# Reading an antibody interface with acyl carrier protein

The target is a bacterial acyl carrier protein, one of the small proteins that carry growing acyl chains between enzymes. The site is largely helical, with exposed hydrophobic side chains among acidic and basic ones.

Target sequence: MTPQDIREEILDILSDIAPDDDLSELQDDKSFREQMELDSMDFLDIVMELRKRHRIQIPEEDYPNLASMNSTVEYLEPRMKDIQKV

Starting antibody Fv: VH: EVQLVESGGGLVKPGGSLRLSCAASGFTFSAAIMHWVRQTPEKRLEWVATIAFFFGRTYFPDSVKGRFTISRDNAKNSLYLQMNSLRAEDTAVYYCAREIITEGDDPALLMDVWGQGTTVTVSS VL: DIVMTQTPLSLSVTPGQPASISCKSSQRIVNLGGDTRLNWYLQKPGQSPQLLIYYASNRYSGVPDRFSGSGSGTDFTLKISRVEAEDVGVYYCMQDFKRQYTFGGGTKVEIK

Here is the predicted structure of the unmutated complex.
């Protein structure tokens, strides 16, 4: 998956978790917490969905990398290079 | 082996304050969601507080909101509950509990390990 | 708040016979990923609660296969196929669908 494909995948997961938030104005360089009504349990849902959808294991020590769209895409890109968008 | 050990319970008068501690071992404490759950004399279980590991957010039911504060010290693997303006209804056994994500391709969030509890009695 | 209602309040069971405990939620507790956020705990006399069943039907590690959970939406059941002396205690359902966790009132299981 390309960085843009990963971004779209994360947006799809976020829309399921926070359906009342307007994601069209999401700023990729700001934390999700500053822009959305998300908590750490919502981020664990992201981790769970990535594991279910793509078998991506995210070690607990790496969870801080999921704080913004930019950091999330940067973290996932090397881990999803060989994954095809379905 | 995963262990949670609560301490700091005791007898306190209404309007008083008490601080509970929970010592954690055998897991990566800094990556766990931590909870306080109390059991009343009538054996009802009531969630009291949650502290996230990510972003540091805290959550409380209306019954204790504004009176209780939850905190953690990851360097000491310790969880705390500060209880202020205590009422007779706060009399309970207080448990700490961890919530973690399971391994594997079908993960779950489990509140799987509870401590032994510490008893708080609020009485004149 | 999501209210969890357990029935019966107590259950007296002949050893080796089945037992069944009902839990109803005041609303659906299924997340967008399809996980039914209903868990079952056993508190044996003098002990803290221990997890038996998570997400309605999954046995936690080390839980004997005589314990099973079922249900969806708002109606849930815990079954013990053959009750043993070590199964005595209070059983609680708990929902964790929302940031506010709520427990059922408990079902006391005794051997008669």
């Amino acid at each position: 998956m390309t960085p843009q494909d990963i971004r779209e995948e994360i947006l799809d997961i976020l829309s399921d978790i926070a359906p009342d938030d307007d994601l069209s104005e999401l700023q990729d360089d700001k934390s999700f917490r500053e822009q959305m009504e998300l908590d750490s349990m919502d981020f664990l849902d992201i981790v769970m969905e990535l594991r279910k959808r793509h078998r991506i294991q995210i070690p607990e020590e790496d969870y801080p990398n999921l704080a913004s769209m930019n950091s999330t895409v940067e973290y996932l890109e090397p881990r999803m290079k060989d994954i095809q968008k379905v | 082996e995963v262990q949670l050990v609560e301490s700091g319970g005791g007898l306190v008068k209404p309007g008083g304050s008490l601080r509970l501690s929970c010592a954690a071992s055998g897991f990566t404490f800094s990556a766990a969601i931590m909870h306080w759950v109390r059991q009343t004399p009538e054996k009802r279980l009531e969630w009291v507080a949650t502290i996230a590991f990510f972003f540091g957010r805290t959550y409380f039911p209306d019954s204790v909101k504004g009176r209780f504060t939850i905190s953690r010290d990851n360097a000491k693997n310790s969880l705390y509950l500060q209880m202020n303006s205590l009422r007779a209804e706060d009399t309970a056994v207080y448990y700490c509990a961890r919530e973690i994500i399971t391994e594997g391709d079908d993960p779950a969030l489990l509140m799987d390990v509870w401590g032994q509890g510490t008893t708080v009695t609020v009485s004149s | 708040d999501i209210v969890m209602t357990q029935t019966p309040l107590s259950l007296s069971v002949t050893p080796g016979q089945p037992a069944s405990i009902s839990c109803k939620s005041s609303q659906r507790i299924v997340n967008l990923g399809g996980d039914t956020r209903l868990n079952w705990y056993l508190q044996k006399p003098g002990q803290s609660p221990q997890l038996l069943i998570y997400y309605a039907s999954n046995r936690y590690s080390g839980v004997p296969d005589r314990f099973s959970g079922s249900g969806s939406g708002t109606d849930f059941t815990l079954k013990i196929s053959r009750v043993e002396a070590e199964d005595v205690g209070v059983y609680y359902c708990m929902q964790d669908f929302k940031r506010q966790y709520t427990f059922g009132g408990g079902t006391k299981v005794e051997i008669k």

All structures and binding outcomes here are computational predictions, and none has been measured. Residues are numbered sequentially along each chain, without an antibody numbering scheme. Each variant is built on and compared with the template, the best design so far.

## The light-chain contacts and the target's Asp39–Ser40 region

From what the model says, light-chain Leu32Asp/Arg99Ile likely diminishes binding greatly, so the template stays. Originally, light-chain Leu32 rests against target Asp16, while light-chain Arg99 touches target Met41 and forms salt bridges with Asp39 and Asp42. The variant cannot be placed reliably, so its contacts are unknown. Added negative charge near an acidic surface may hurt, but neither substitution is isolated.

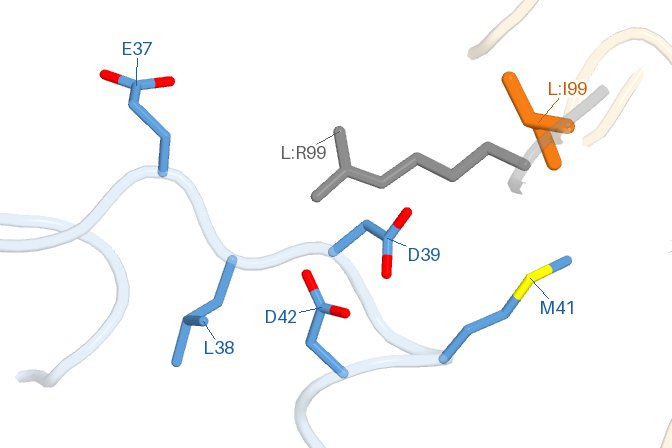
Light-chain Arg99Ile, with the old side chain gray, the new one orange, and target residues including Asp39, Met41 and Asp42 blue. Dashes in these pictures mark polar contacts in a single prediction; some don't hold up in repeat predictions, and the text doesn't count them.

For heavy-chain Arg57Asp with light-chain Leu32Phe, the predicted call is much stronger binding, and this becomes the template. Heavy-chain Arg57 sits close to the similarly charged target Arg33. Aspartate removes that pairing and hydrogen-bonds to the side chain and backbone of target Ser40, although it lies near acidic Asp39. Light-chain Phe32 reaches beyond target Asp16 to Ile17, Asp45 and Glu49. Better polar pairing, broader packing or both could explain the gain.

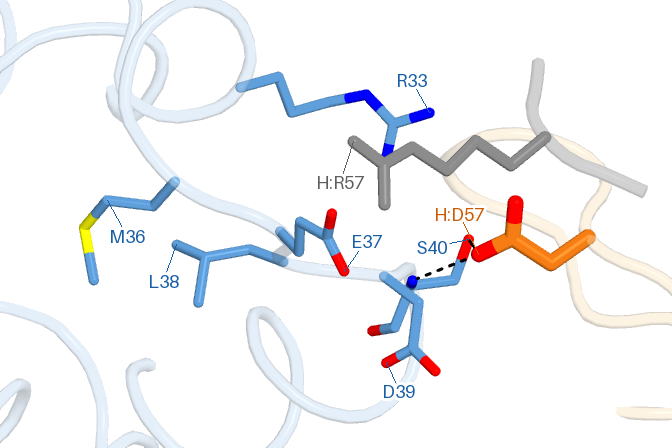
Heavy-chain Arg57Asp beside target Arg33, Leu38, Asp39 and Ser40.

By the model's reckoning, heavy-chain Ala108Trp with light-chain Arg99Trp makes a weaker binder than the template, and the pair is dropped. Heavy-chain Ala108 only grazes target Met48, and tryptophan finds no lasting contact there. Light-chain Trp99 still touches target Met41 but cannot form arginine's salt bridges. Either large ring may be hard to accommodate.

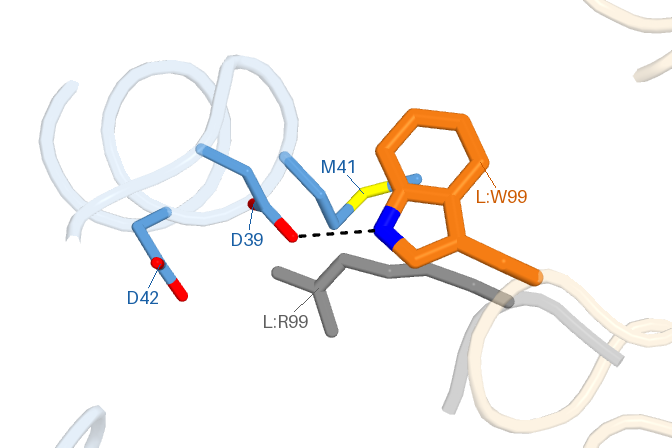
Light-chain Arg99Trp beside target Asp39, Met41 and Asp42.

## Packing around the target's Glu60, Phe43 and Met41

The model suggests that heavy-chain Ala31Ile has little effect on binding, so alanine stays. Both side chains lie against target Glu60, and the extra carbons reach no new partner.

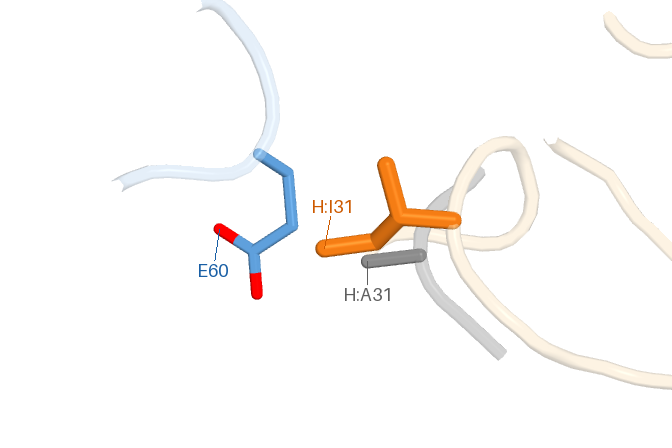
Heavy-chain Ala31Ile beside target Glu60.

The prediction for heavy-chain Phe54Leu is essentially unchanged binding, and the template keeps phenylalanine. Its ring contacts target Phe43, Tyr63 and Pro64. Leucine retains the aromatic partners and trades target Pro64 for Ser40, which suggests that this patch accepts a nonpolar side chain without an aromatic ring.

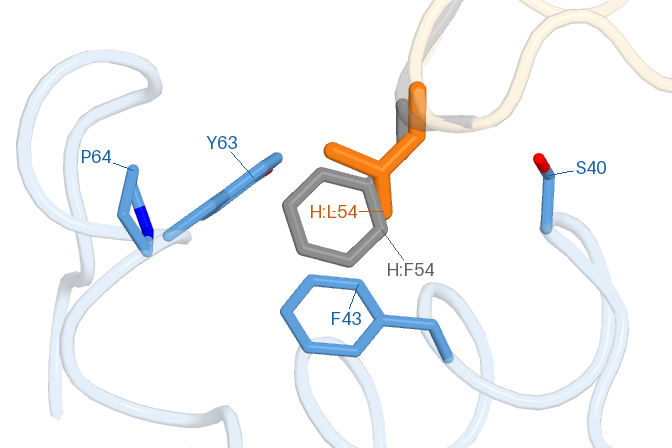
Heavy-chain Phe54Leu among target Ser40, Phe43, Tyr63 and Pro64.

As modelled, the light-chain Tyr101Met variant binds about as well as the template and is not adopted. Tyrosine merely brushes target Met41, and methionine makes no consistent contact, so there seems to be little to lose here.

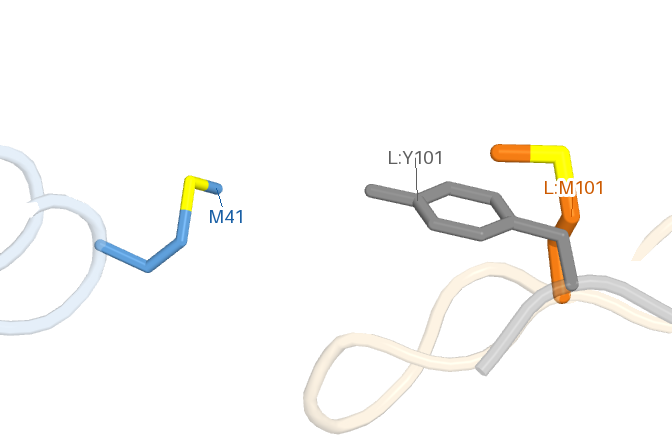
Light-chain Tyr101Met near target Met41.

## The CDR-H2 and CDR-L1 loops and their neighbours

According to the model, heavy-chain Asp57Asn/Tyr59Phe likely diminishes binding, so neither substitution is kept. Heavy-chain Asn57 preserves the hydrogen bonds to target Ser40 but packs less against it. Heavy-chain Phe59 touches target Asp39 and Met41 but lacks the hydroxyl that hydrogen-bonds to Asp39. Leaving that carboxylate without its donor is a plausible cost, though the asparagine may also contribute.

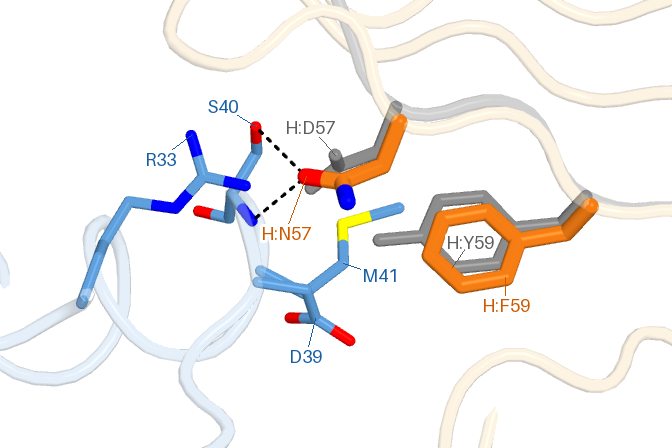
Heavy-chain Asp57Asn/Tyr59Phe beside target Arg33, Asp39, Ser40 and Met41.

For heavy-chain Phe54Lys with light-chain Gly33Tyr, the predicted call is much weaker binding, and the template stands. Heavy-chain Lys54 keeps target Phe43 and hydrogen-bonds to the Tyr63 backbone, but loses packing against Tyr63 and Pro64. Light-chain Gly33 scarcely reaches target Lys52, whereas tyrosine lies against Asp45 and Glu49. Meanwhile, light-chain Phe32 loses target Ile17 and Asp45. A charge in a nonpolar patch and crowding between adjacent rings are both possible causes.

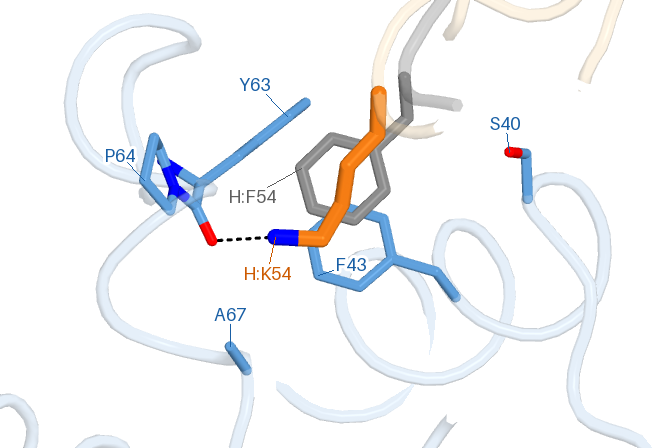
Heavy-chain Phe54Lys among target Phe43, Tyr63 and Pro64.

By the model's reckoning, heavy-chain Ala31Val with light-chain Gly33Ser gives a stronger binder, which becomes the template. Valine touches target Glu60 just as alanine does. Serine adds hydrogen bonds to target Glu49 and Lys52, and its backbone also bonds to Lys52. A small hydroxyl suits these opposite charges because it can both donate and accept, but serine's share of the gain is not tested separately.

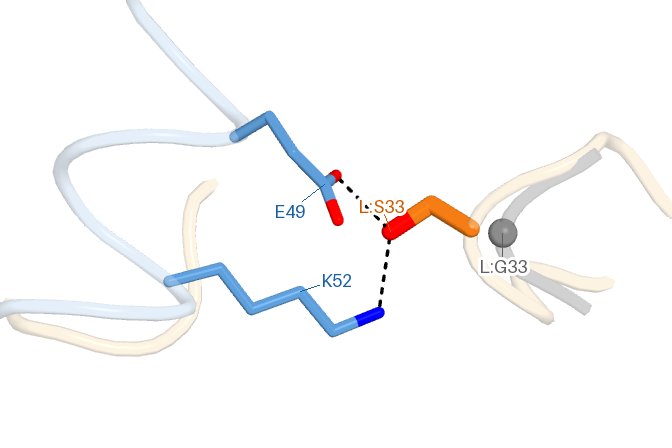
Light-chain Gly33Ser beside target Glu49 and Lys52.

From what the model says, heavy-chain Phe54Pro likely enhances binding, and it is carried forward. Proline keeps target Phe43 and Tyr63, gives up Pro64, and adds Ser40 and Leu44. Neighbouring heavy-chain Phe53 shifts from target Leu44 to Glu60. As the only substitution, proline earns the credit, perhaps because its compact ring fits closely or restrains the loop in a useful shape.

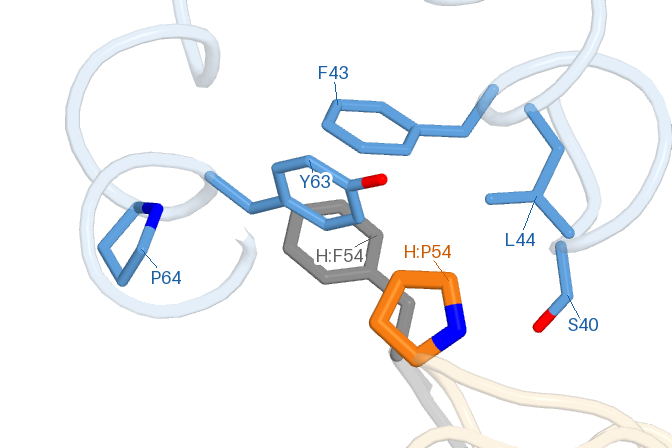
Heavy-chain Phe54Pro among target Ser40, Phe43, Leu44, Tyr63 and Pro64.

## The target's surface from Asp39 to Leu44

The predicted call on light-chain Arg99Gln is no appreciable change in binding, so arginine remains. Glutamine keeps the contact with target Met41 and loses the salt bridges to Asp39 and Asp42. Salt bridges can be worth little overall when water would satisfy the charges equally well, as may be the case here.

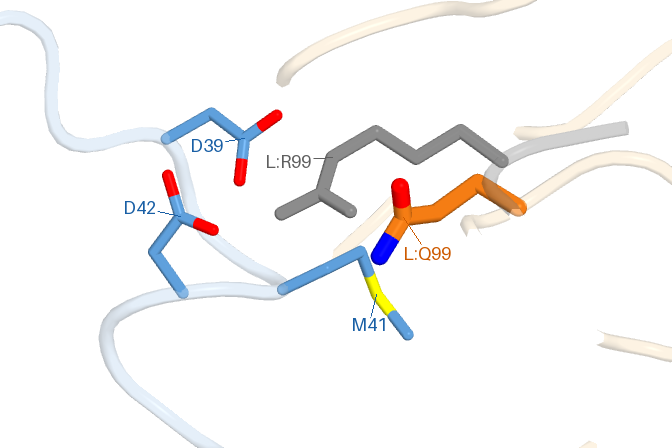
Light-chain Arg99Gln beside target Asp39, Met41 and Asp42.

The heavy-chain Ala52His/Phe53Asn variant is computed to be a weaker binder than the template and is set aside. Histidine presses against target Ser40, Met41 and Leu44, a surface alanine hardly reaches. Asparagine, however, gives up phenylalanine's packing against target Glu60 and Tyr63. Heavy-chain Ile33 also loses target Met41, and heavy-chain Pro54 loses target Leu44. The new contacts may come at the expense of better ones.

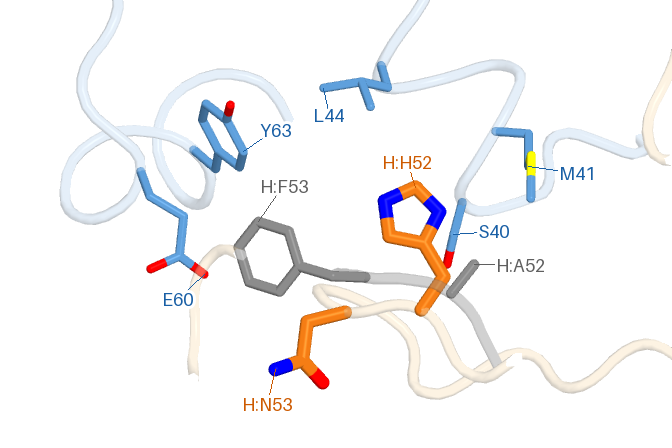
Heavy-chain Ala52His/Phe53Asn among target Ser40, Met41, Leu44, Glu60 and Tyr63.

The model indicates that heavy-chain Pro54Leu with light-chain Arg99Lys likely diminishes binding, leaving the template as it is. Lysine preserves the salt bridges to target Asp39 and Asp42. Leucine holds target Phe43 and Tyr63 but loses Ser40 and Leu44. Removing proline is the likelier cause, since in single substitutions leucine only matches phenylalanine and proline surpasses it.

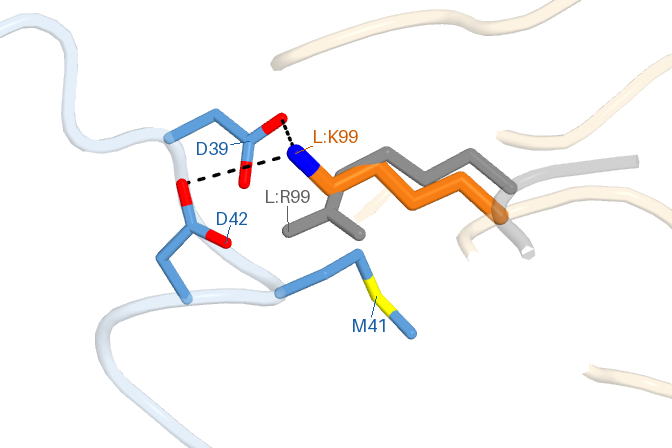
Light-chain Arg99Lys beside target Asp39, Met41 and Asp42.

For heavy-chain Gly104Gln with light-chain Arg99Asn, the prediction is about the same binding, and the pair is not retained. Heavy-chain residue 104 hydrogen-bonds to target Arg51 through its backbone, so the bond survives the new side chain. Light-chain Asn99 keeps only target Met41, again suggesting that the salt bridges are dispensable.

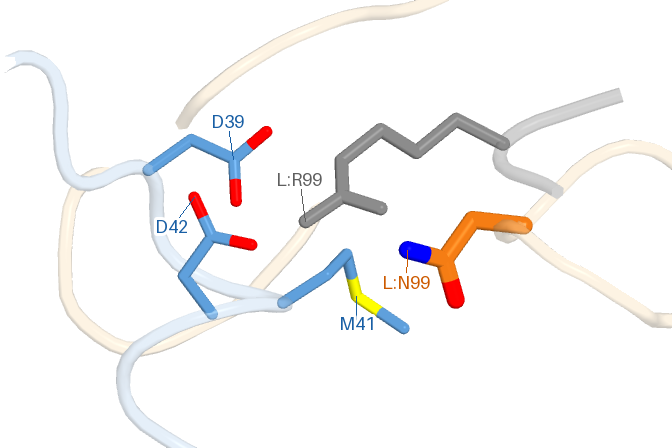
Light-chain Arg99Asn beside target Asp39, Met41 and Asp42.

By the model's reckoning, heavy-chain Phe55Val is a weaker binder than the template, so phenylalanine stays. It spans target Arg33, Asp39, Ser40 and Phe43, and its backbone hydrogen-bonds to Ser40. Valine only skims target Arg33 and Ser40, and heavy-chain Pro54 loses target Ser40, Phe43 and Leu44. A new salt bridge from heavy-chain Asp57 to target Arg33 does not make up the difference. The large ring appears both to cover the surface and to help seat its neighbour.

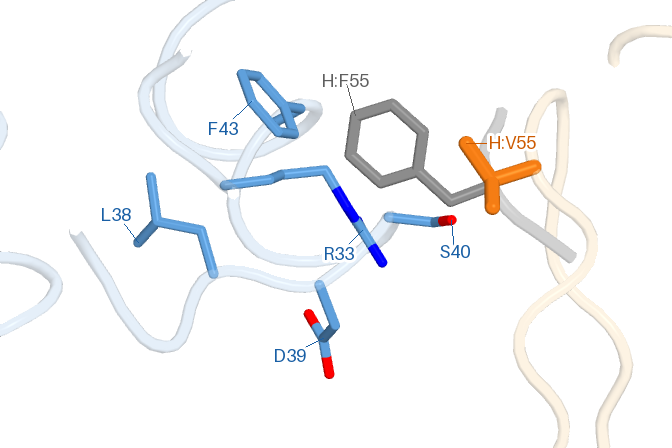
Heavy-chain Phe55Val beside target Arg33, Asp39, Ser40 and Phe43.

## The whole interface

The best design carries heavy-chain Ala31Val/Phe54Pro/Arg57Asp and light-chain Leu32Phe/Gly33Ser. It is predicted to bind far better than the start, with a confidently modelled interface.

Its sequence: VH: EVQLVESGGGLVKPGGSLRLSCAASGFTFSVAIMHWVRQTPEKRLEWVATIAFPFGDTYFPDSVKGRFTISRDNAKNSLYLQMNSLRAEDTAVYYCAREIITEGDDPALLMDVWGQGTTVTVSS VL: DIVMTQTPLSLSVTPGQPASISCKSSQRIVNFSGDTRLNWYLQKPGQSPQLLIYYASNRYSGVPDRFSGSGSGTDFTLKISRVEAEDVGVYYCMQDFKRQYTFGGGTKVEIK

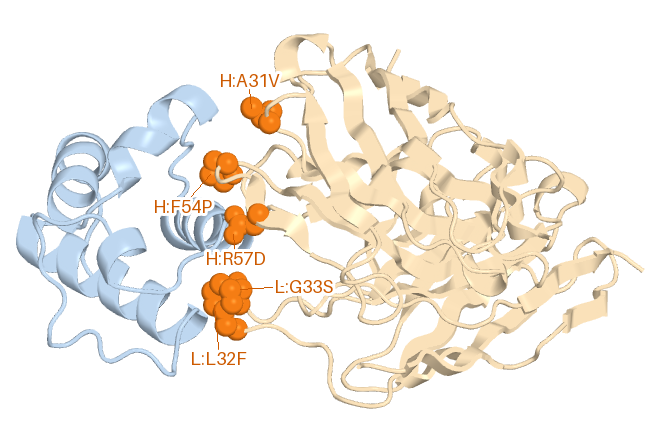
The final complex, with the target pale blue, the antibody pale orange, and side chains that differ from the start as orange spheres.

The predictions favor a CDR-H2 loop fitted closely around target Ser40, Phe43, Leu44 and Tyr63. On the heavy chain, the clearest preferences are compact proline at 54 and large, aromatic phenylalanine at 55. Paired substitutions also support a small residue at heavy-chain 52, an aromatic at 53, and hydrogen-bonding aspartate and tyrosine at 57 and 59.

On the light chain, again from paired substitutions, they favor an aromatic at 32 against target Ile17 and its acidic neighbours, and a small hydroxyl at 33 facing target Glu49 and Lys52. CDR-H3 covers target Met48, Arg51 and Arg55, though its preferences are little explored. Heavy-chain 31 and light-chain 99 and 101 tolerate some change.

The predictions argue against shrinking heavy-chain Phe55 to valine. They also suggest caution with positive charge at heavy-chain 54 or 57, negative charge at light-chain 32, and added bulk that reaches nothing new or displaces a well-seated neighbour.